# Mutating a minibinder against a Streptomyces SRPBCC family protein

The target is an SRPBCC family protein from an unclassified Streptomyces, possibly a single domain of it.

Target sequence: MPDFEFSTHIDAPIERAWSVVSDIGGWPELTPSIDSVESLDTDSVLVGNRFSIKQPKLRQAVWTVTEIREGHSFTWESKSGGITTRGVHALTEENGGVKLTLSVHQSGVLAGIVGVLAGSTTRRYLSLEGNGIKKHSEQAAS

Starting binder sequence: KKLKKQIEELYDLFENGADFESIFEKMYSILEEPDSKKYKKAFRMLYKAYKSGKGGISDDDIIDLMYQMLILMAFDYFNN

Predicted starting complex, target first:
């Protein structure tokens, strides 16, 4: 069960939405919640590939892809301060388009502290990212 | 201005590898500000975890979280 979740409907084909979601290097252009992305291995969303991501108010974090369902979802993890943060980007087909779901789960002995410090920021950043993905997916629709 | 200097001094403690008691003491003095409720709560949780000695928690884990807290405090006090 995730600690934080944001969902929205995207009026675009799933393939188009996936092309936006999976282009991690392009995310700084679509959301103010991400300052920069650096690919540490390759630019692709592949198991084991790592991305260094800087967000406002937060320390730079390295995210490692741990699971992928090509065209549908990927899962990645970042570890810092005894806390493992797991993020999921998932697309599912629904009436008239796709549902984008962004979720975050934090585990580890100190995970409760992050909720106190940055819970509202995390929730806000998920909505900014999800809405940015929606907007860009729909802007490219013919 | 005085709070900015205190935050800079806390940053220097982290960079110079000061012991936990010195860092906790300095953070506690900074958290006397009225609008620091969430930071006081997080600070108490961190200190309790440190004193409990529960397995799997390294000193580096605690330091990393204290540093993230410092970044958030600096943002709230200087950019809000």
């Amino acid at each position: 069960m995730p600690d934080f979740e944001f969902s929205t409907h995207i009026d675009a084909p799933i393939e188009r939405a996936w092309s936006v979601v999976s282009d991690i290097g392009g995310w700084p252009e679509l959301t103010p919640s991400i300052d920069s992305v650096e690919s540490l291995d390759t630019d692709s969303v592949l198991v084991g590939n790592r991305f260094s991501i800087k967000q406002p108010k937060l320390r730079q974090a390295v995210w490692t892809v741990t699971e992928i369902r090509e065209g549908h979802s990927f899962t990645w993890e970042s570890k810092s301060g005894g806390i493992t943060t797991r993020g999921v980007h998932a697309l599912t087909e629904e009436n008239g388009g796709v549902k984008l779901t962004l979720s975050v789960h934090q585990s580890g002995v100190l995970a409760g502290i992050v909720g106190v410090l940055a819970g509202s920021t995390t929730r806000r950043y998920l909505s900014l990212e999800g809405n940015g993905i929606k907007k860009h997916s729909e802007q490219a629709a013919s | 201005k005085k709070l900015k200097k205190q935050i800079e001094e806390l940053y220097d403690l982290f960079e110079n590898g000061a012991d936990f008691e010195s860092i906790f003491e300095k953070m506690y003095s900074i958290l006397e500000e009225p609008d620091s409720k969430k930071y006081k709560k997080a600070f108490r949780m961190l200190y309790k975890a440190y004193k409990s000695g529960k397995g799997g928690i390294s000193d580096d884990d605690i330091i990393d979280l204290m540093y993230q807290m410092l970044i958030l405090m600096a943002f709230d006090y200087f950019n809000n």

Every structure and binding outcome described here was computed rather than measured.

1. Introduced together, L46D, I57W and M69N were a large setback for predicted binding. In the starting design, the first reference, binder L46 had rested on target I113, I57 on target V109 and L110, and M69 on target L117. The variant had no reliable pose. Two polar groups and a bulky ring probably suited this greasy surface poorly, though their effects could not be separated.

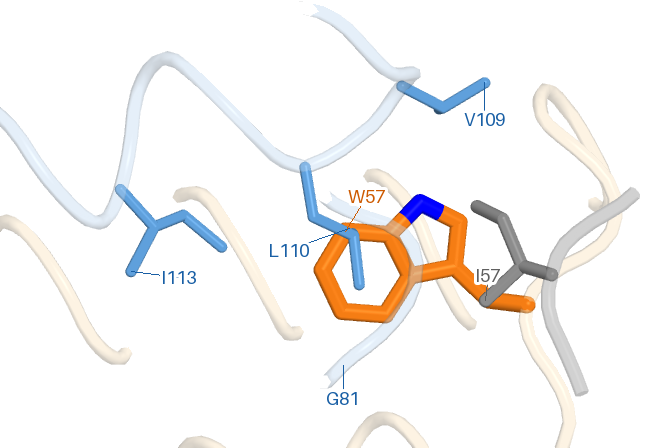
I57W laid onto the earlier pose near target V109, L110 and I113, with the old side chain gray, the new one orange and target residues blue. Only one of the repeated predictions is pictured each time, with dashes for its possible hydrogen bonds; the discussion ignores those that don't recur across predictions.

2. Against the target, L46R with D61H made for a far worse predicted binder, which could not be placed with confidence. Binder D61 had lain against target G81 and G82, hydrogen bonding to the G82 backbone. Histidine may have disrupted that bond, or arginine may have been a poor partner for nonpolar target I113.

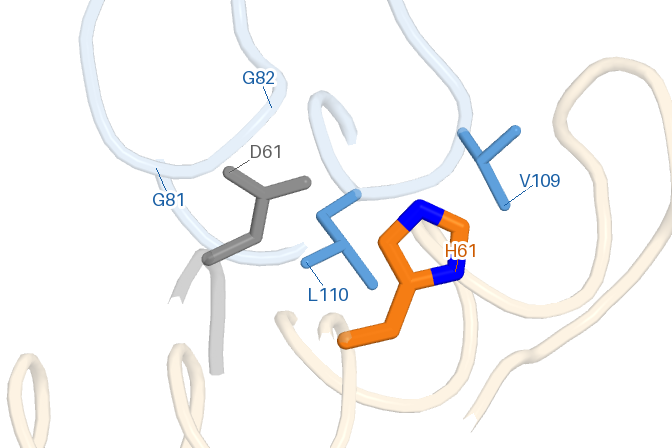
D61H laid onto the earlier pose, beside target G81 and G82.

3. F75I, compared with the reference, produced much looser modelled binding and no trustworthy pose. The ring of F75, on the binder's fourth helix, had lain against target K57. A flat aromatic face can cradle a lysine's long side chain, which branched isoleucine presumably could not do.

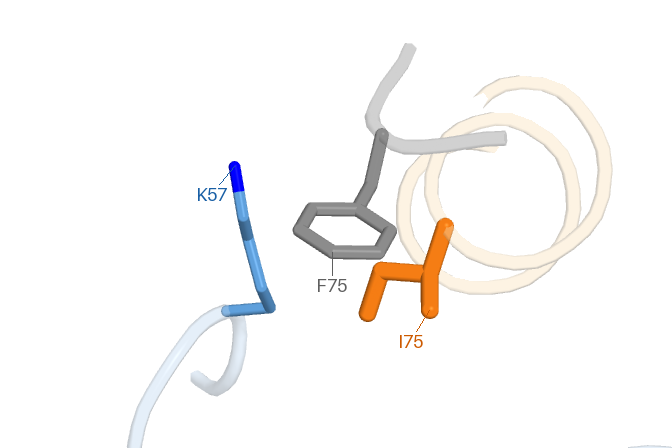
F75I beside target K57.

4. Our model estimated that K38E with F75L greatly diminished binding, leaving the pose uncertain. Binder K38 had only grazed target V116 and L117. Its charge reversal could not be cleared of blame, but losing the ring beside target K57 again seemed the likelier cause.

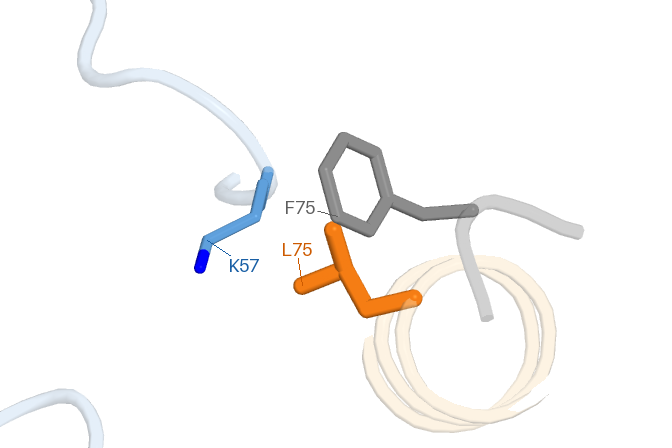
F75L beside target K57.

5. Predicted affinity for the A49G, L72I and F75I variant went far down, and no dependable pose emerged. Binder A49 had scarcely reached target L110, while L72 had touched both target K57 and L117. F75I had been as damaging alone, so little could be learned about the other two mutations.

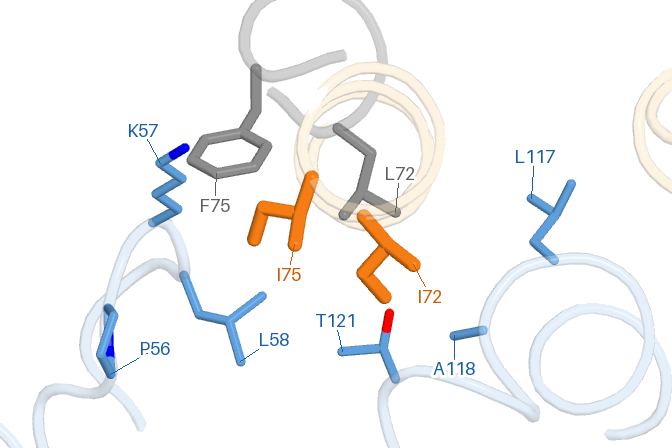
L72I and F75I near target K57, L117 and A118.

6. Introduced alone, F75Y was an improvement for predicted binding and became the reference. Tyrosine lay against target K57 just as phenylalanine had. Keeping the ring fitted the earlier results, but no new contact explained the benefit of its hydroxyl.

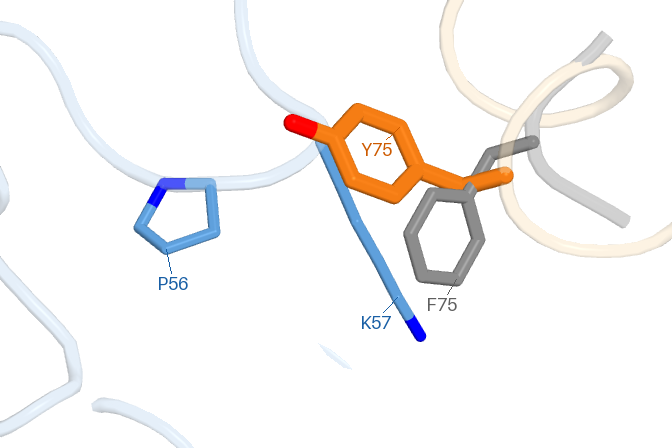
F75Y with target P56 and K57.

7. M69I with L72M made for an essentially unchanged binder in the prediction, so the reference stayed. Binder I69 kept the contact with target L117, and the longer M72 added target A118 to K57 and L117. Binder Q68 also reached target L117. Around target K57, binder D76 gained a salt bridge, but I71 lost contact and K38 brought a like charge close. These changes may have cancelled out.

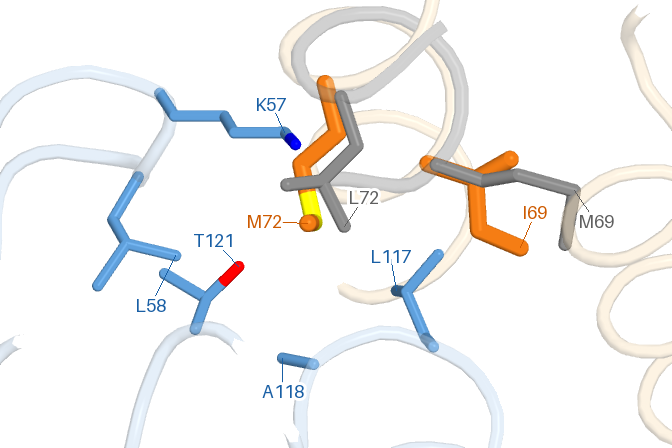
M69I and L72M near target K57, L117 and A118.

8. L72D, set against the reference, produced far looser predicted binding with no credible pose. Leucine had spanned target K57 and L117. Although aspartate could in principle pair with the lysine, it probably gave up too much nonpolar surface and put a charge beside the target's leucine.

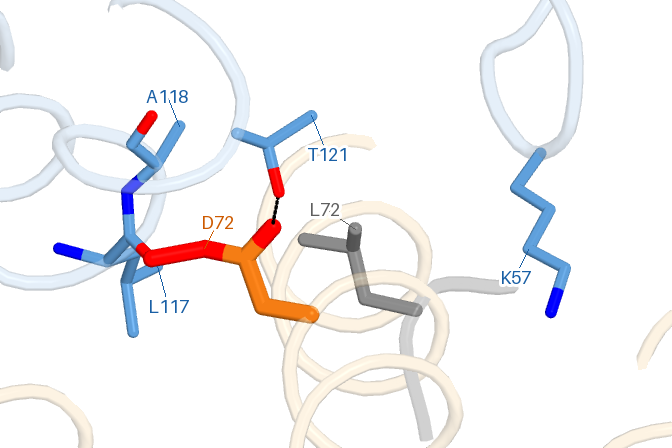
L72D near target K57 and L117.

9. Our model estimated that A42M diminished binding. On the binder's third helix, alanine had touched target L117, and methionine reached target V116 as well. However, binder K41 and M45 both lost V116, and L65 lost target I83. The long side chain seemed to gain its contact by crowding out its neighbors.

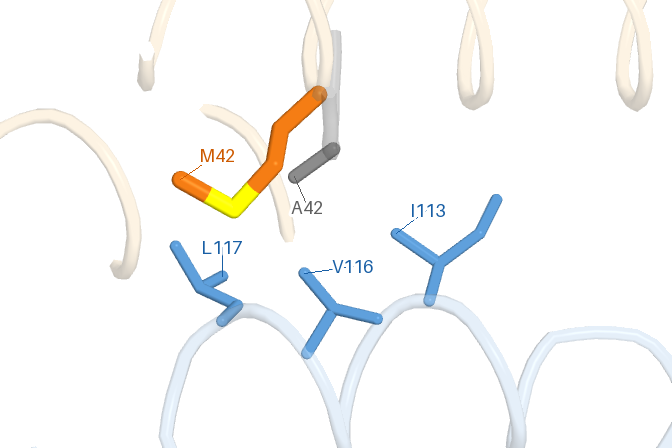
A42M against target V116 and L117.

10. Predicted affinity for the A42V and D60K variant went up, and both mutations were carried forward. Binder V42 touched target V116 and L117 without displacing K41 or M45. Binder L65 traded target I83 for V114, Q68 gained target L117, and D64 lost its packing on target G81. Position 60 had no steady contact before or after, so compact valine was the more plausible contributor, though it was not tested alone.

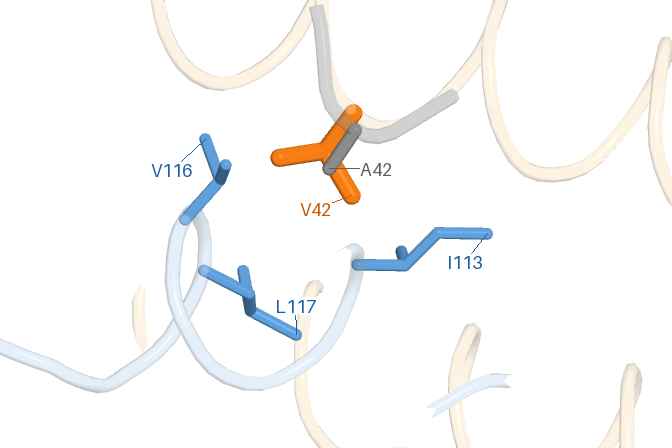
A42V against target V116 and L117.

11. Introduced as a pair, K48D and L72M improved predicted binding and gave the new reference. M72 again added target A118, and the changes around target K57 recurred, including the salt bridge from binder D76. Binder Y75 also reached target P56. Position 48 made no steady contact with either side chain. Since L72M had been neutral alongside M69I, the gain could not be assigned to it alone.

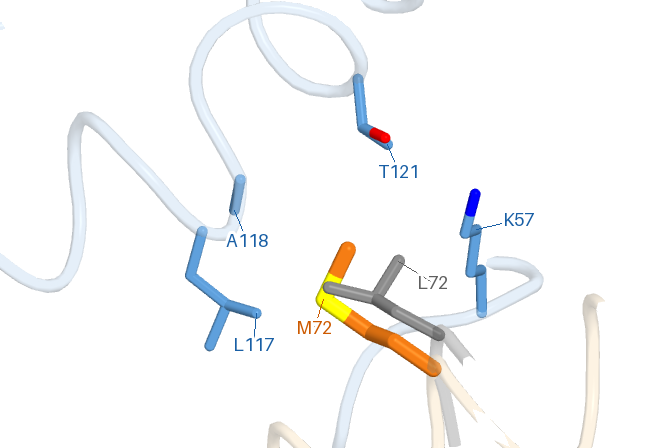
L72M near target K57, L117 and A118.

12. Against the target, I57A made for a binder predicted to be about the same, and it was not kept. This binder loop residue lost target V109 but held on to L110, suggesting that the V109 contact contributed little.

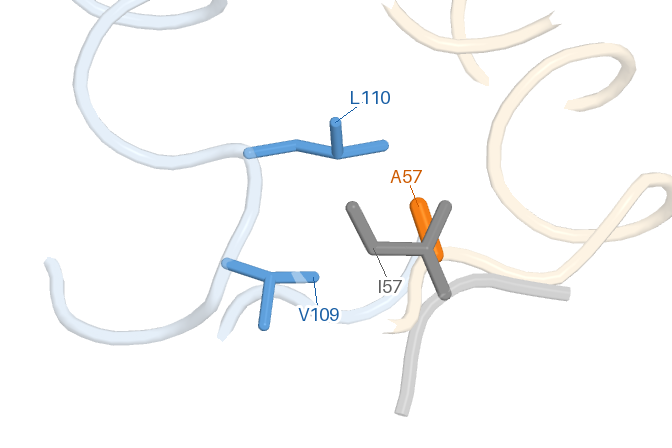
I57A near target V109 and L110.

13. Y75W produced modelled binding equivalent to that of the reference, so tyrosine stayed. Tryptophan covered the same target residues, P56 and K57. The site apparently wanted an aromatic face but had no use for a larger one.

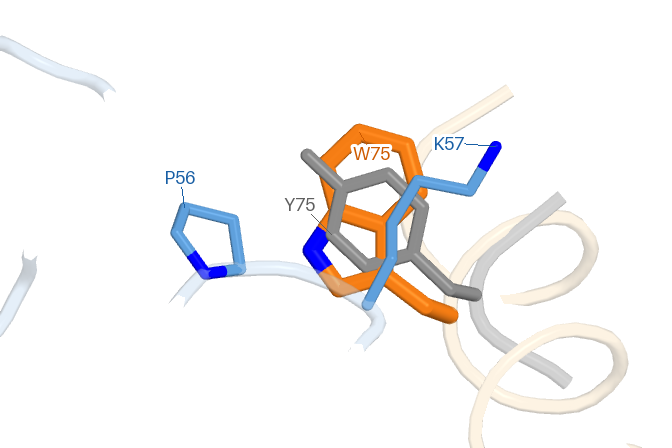
Y75W against target P56 and K57.

14. Our model estimated that I71W did not appreciably change binding, and it was set aside. Tryptophan kept the contact with target R59 and reached target K54, while binder M72 gained target L58. Binder Q68, however, lost its hydrogen bond to the target K57 backbone, which may have offset the extra packing.

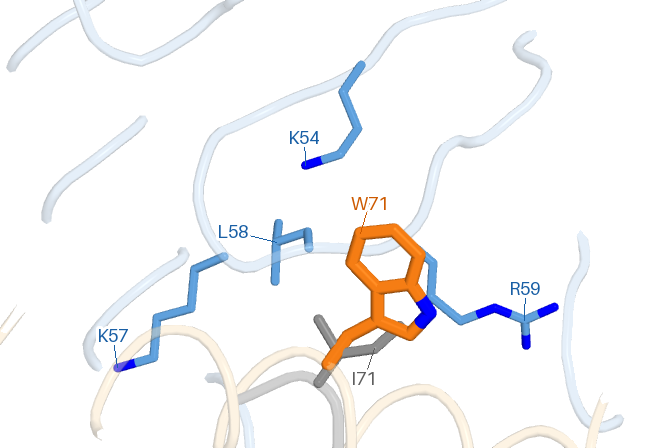
I71W near target K54, L58 and R59.

15. Predicted affinity for the Y39M and D64W variant fell steeply, and its pose was unreliable. Binder Y39 had packed against target L117, and D64 had held target R59 through a salt bridge and a backbone hydrogen bond. Tryptophan cannot form that salt bridge, a likely cost, although Y39M may also have mattered.

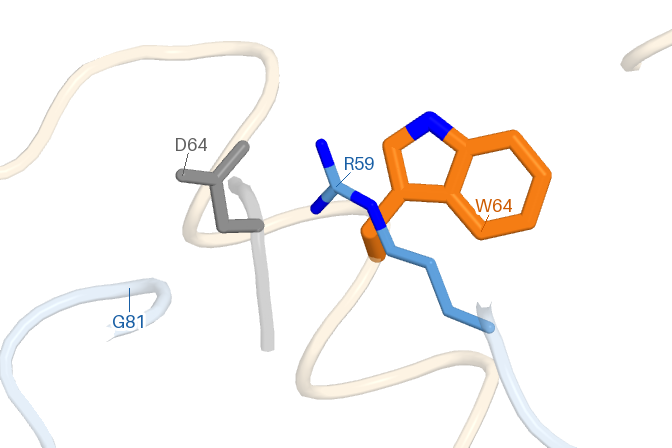
D64W near target R59 and G81.

16. Together, K38F, K41H and I57M were a large setback for predicted binding, with no convincing pose. Despite sitting near the like charge of target K57, binder K38 had been hydrogen bonding to the target L117 backbone, and K41 had leaned on target V116. As position 57 had tolerated alanine, suspicion fell on the lost lysines, though methionine could have fitted poorly too.

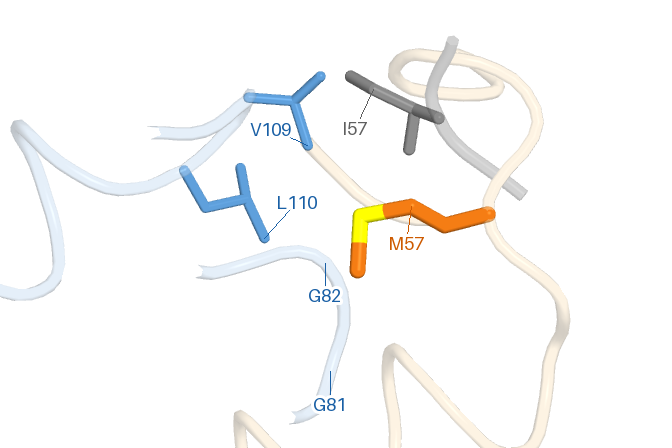
I57M near target V109 and L110.

17. I62Y, L65V and I71T made for a better predicted binder, and all three entered the reference. Binder I62 had hardly reached target L110, whereas tyrosine packed against it. The smaller V65 gave up L110 but kept target V114, and T71 touched target L58 as well as R59. Tyrosine may have taken over space that valine freed, but no mutation was isolated.

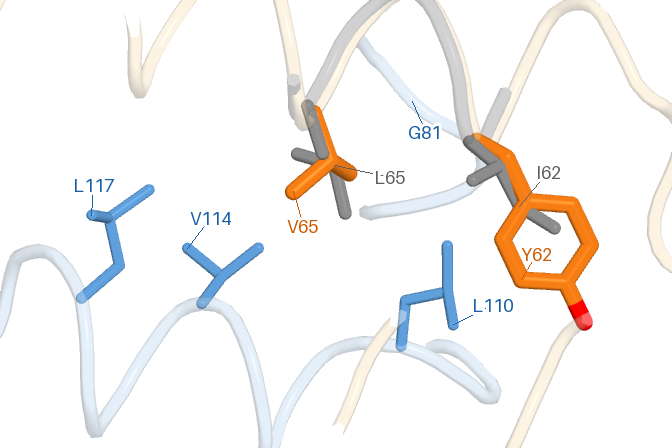
I62Y and L65V near target L110 and V114.

18. F43Y with T71V, compared with the reference, produced tighter predicted binding, and both were kept. Binder position 43 had no steady target contact either way. Valine retained target L58 and R59, with a methyl in place of threonine's hydroxyl, and binder D64 gained a hydrogen bond to the target G81 backbone. That bond or the less polar packing may have helped.

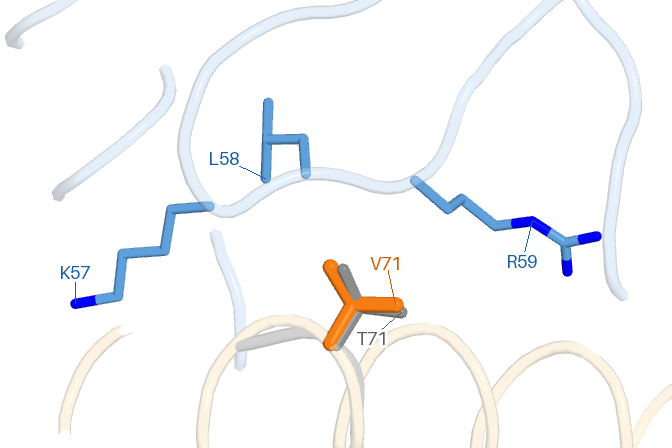
T71V against target L58 and R59.

19. Our model estimated that Y67L with V71T greatly diminished binding. Binder L67 still touched target R59, while T71 kept R59 but lost target L58. Threonine had been part of an earlier reference, so reverting to it seemed unlikely to explain the whole drop. Tyrosine's ring probably supported the arginine better than leucine could.

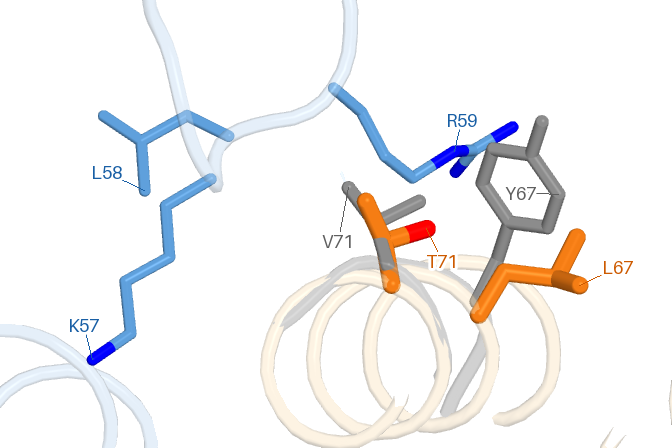
Y67L and V71T near target L58 and R59.

The best design overall was variant 18, predicted to bind far better than the start and modelled with a confident interface. It carried A42V, F43Y, K48D, D60K, I62Y, L65V, I71V, L72M and F75Y.

Final binder sequence: KKLKKQIEELYDLFENGADFESIFEKMYSILEEPDSKKYKKVYRMLYDAYKSGKGGISDKDYIDVMYQMLVMMAYDYFNN

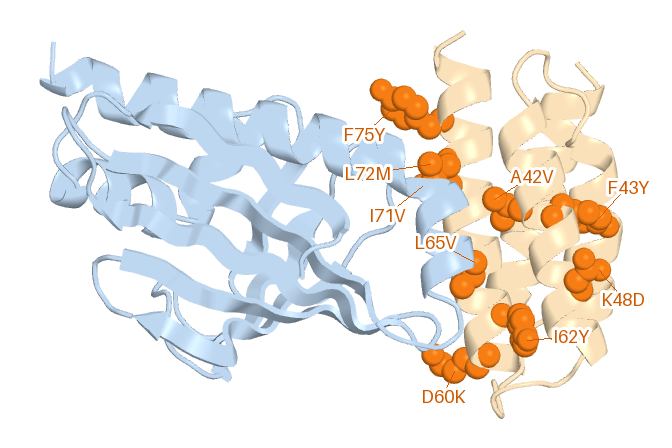
The final complex, with the target pale blue, the binder pale orange and side chains that differ from the start as orange spheres.

Along the target's greasy stretch from L110 to A118, the predictions favored nonpolar side chains of well-matched size. Binder Y39, V42, M69 and M72 surrounded target L117, M45 and L46 covered target I113, and Y62 and V65 met target L110 and V114. Position 42 did better with valine than with methionine, while position 57 could shrink without predicted cost.

At the target's P56 to R59 loop, they favored an aromatic ring at binder position 75, with tyrosine sufficient, and probably another at 67, alongside valine at 71. The best design also kept binder D64 and D76 paired with target R59 and K57, and hydrogen bonds from binder K38, D61, D64 and Q68 to the target backbone.

The predictions argued against aliphatic residues at 75, aspartate at 72 and a long side chain at 42. Less certainly, because those mutations came in combinations, they also disfavored a charge at 46 and replacement of binder K38, K41, D61, D64 or Y67.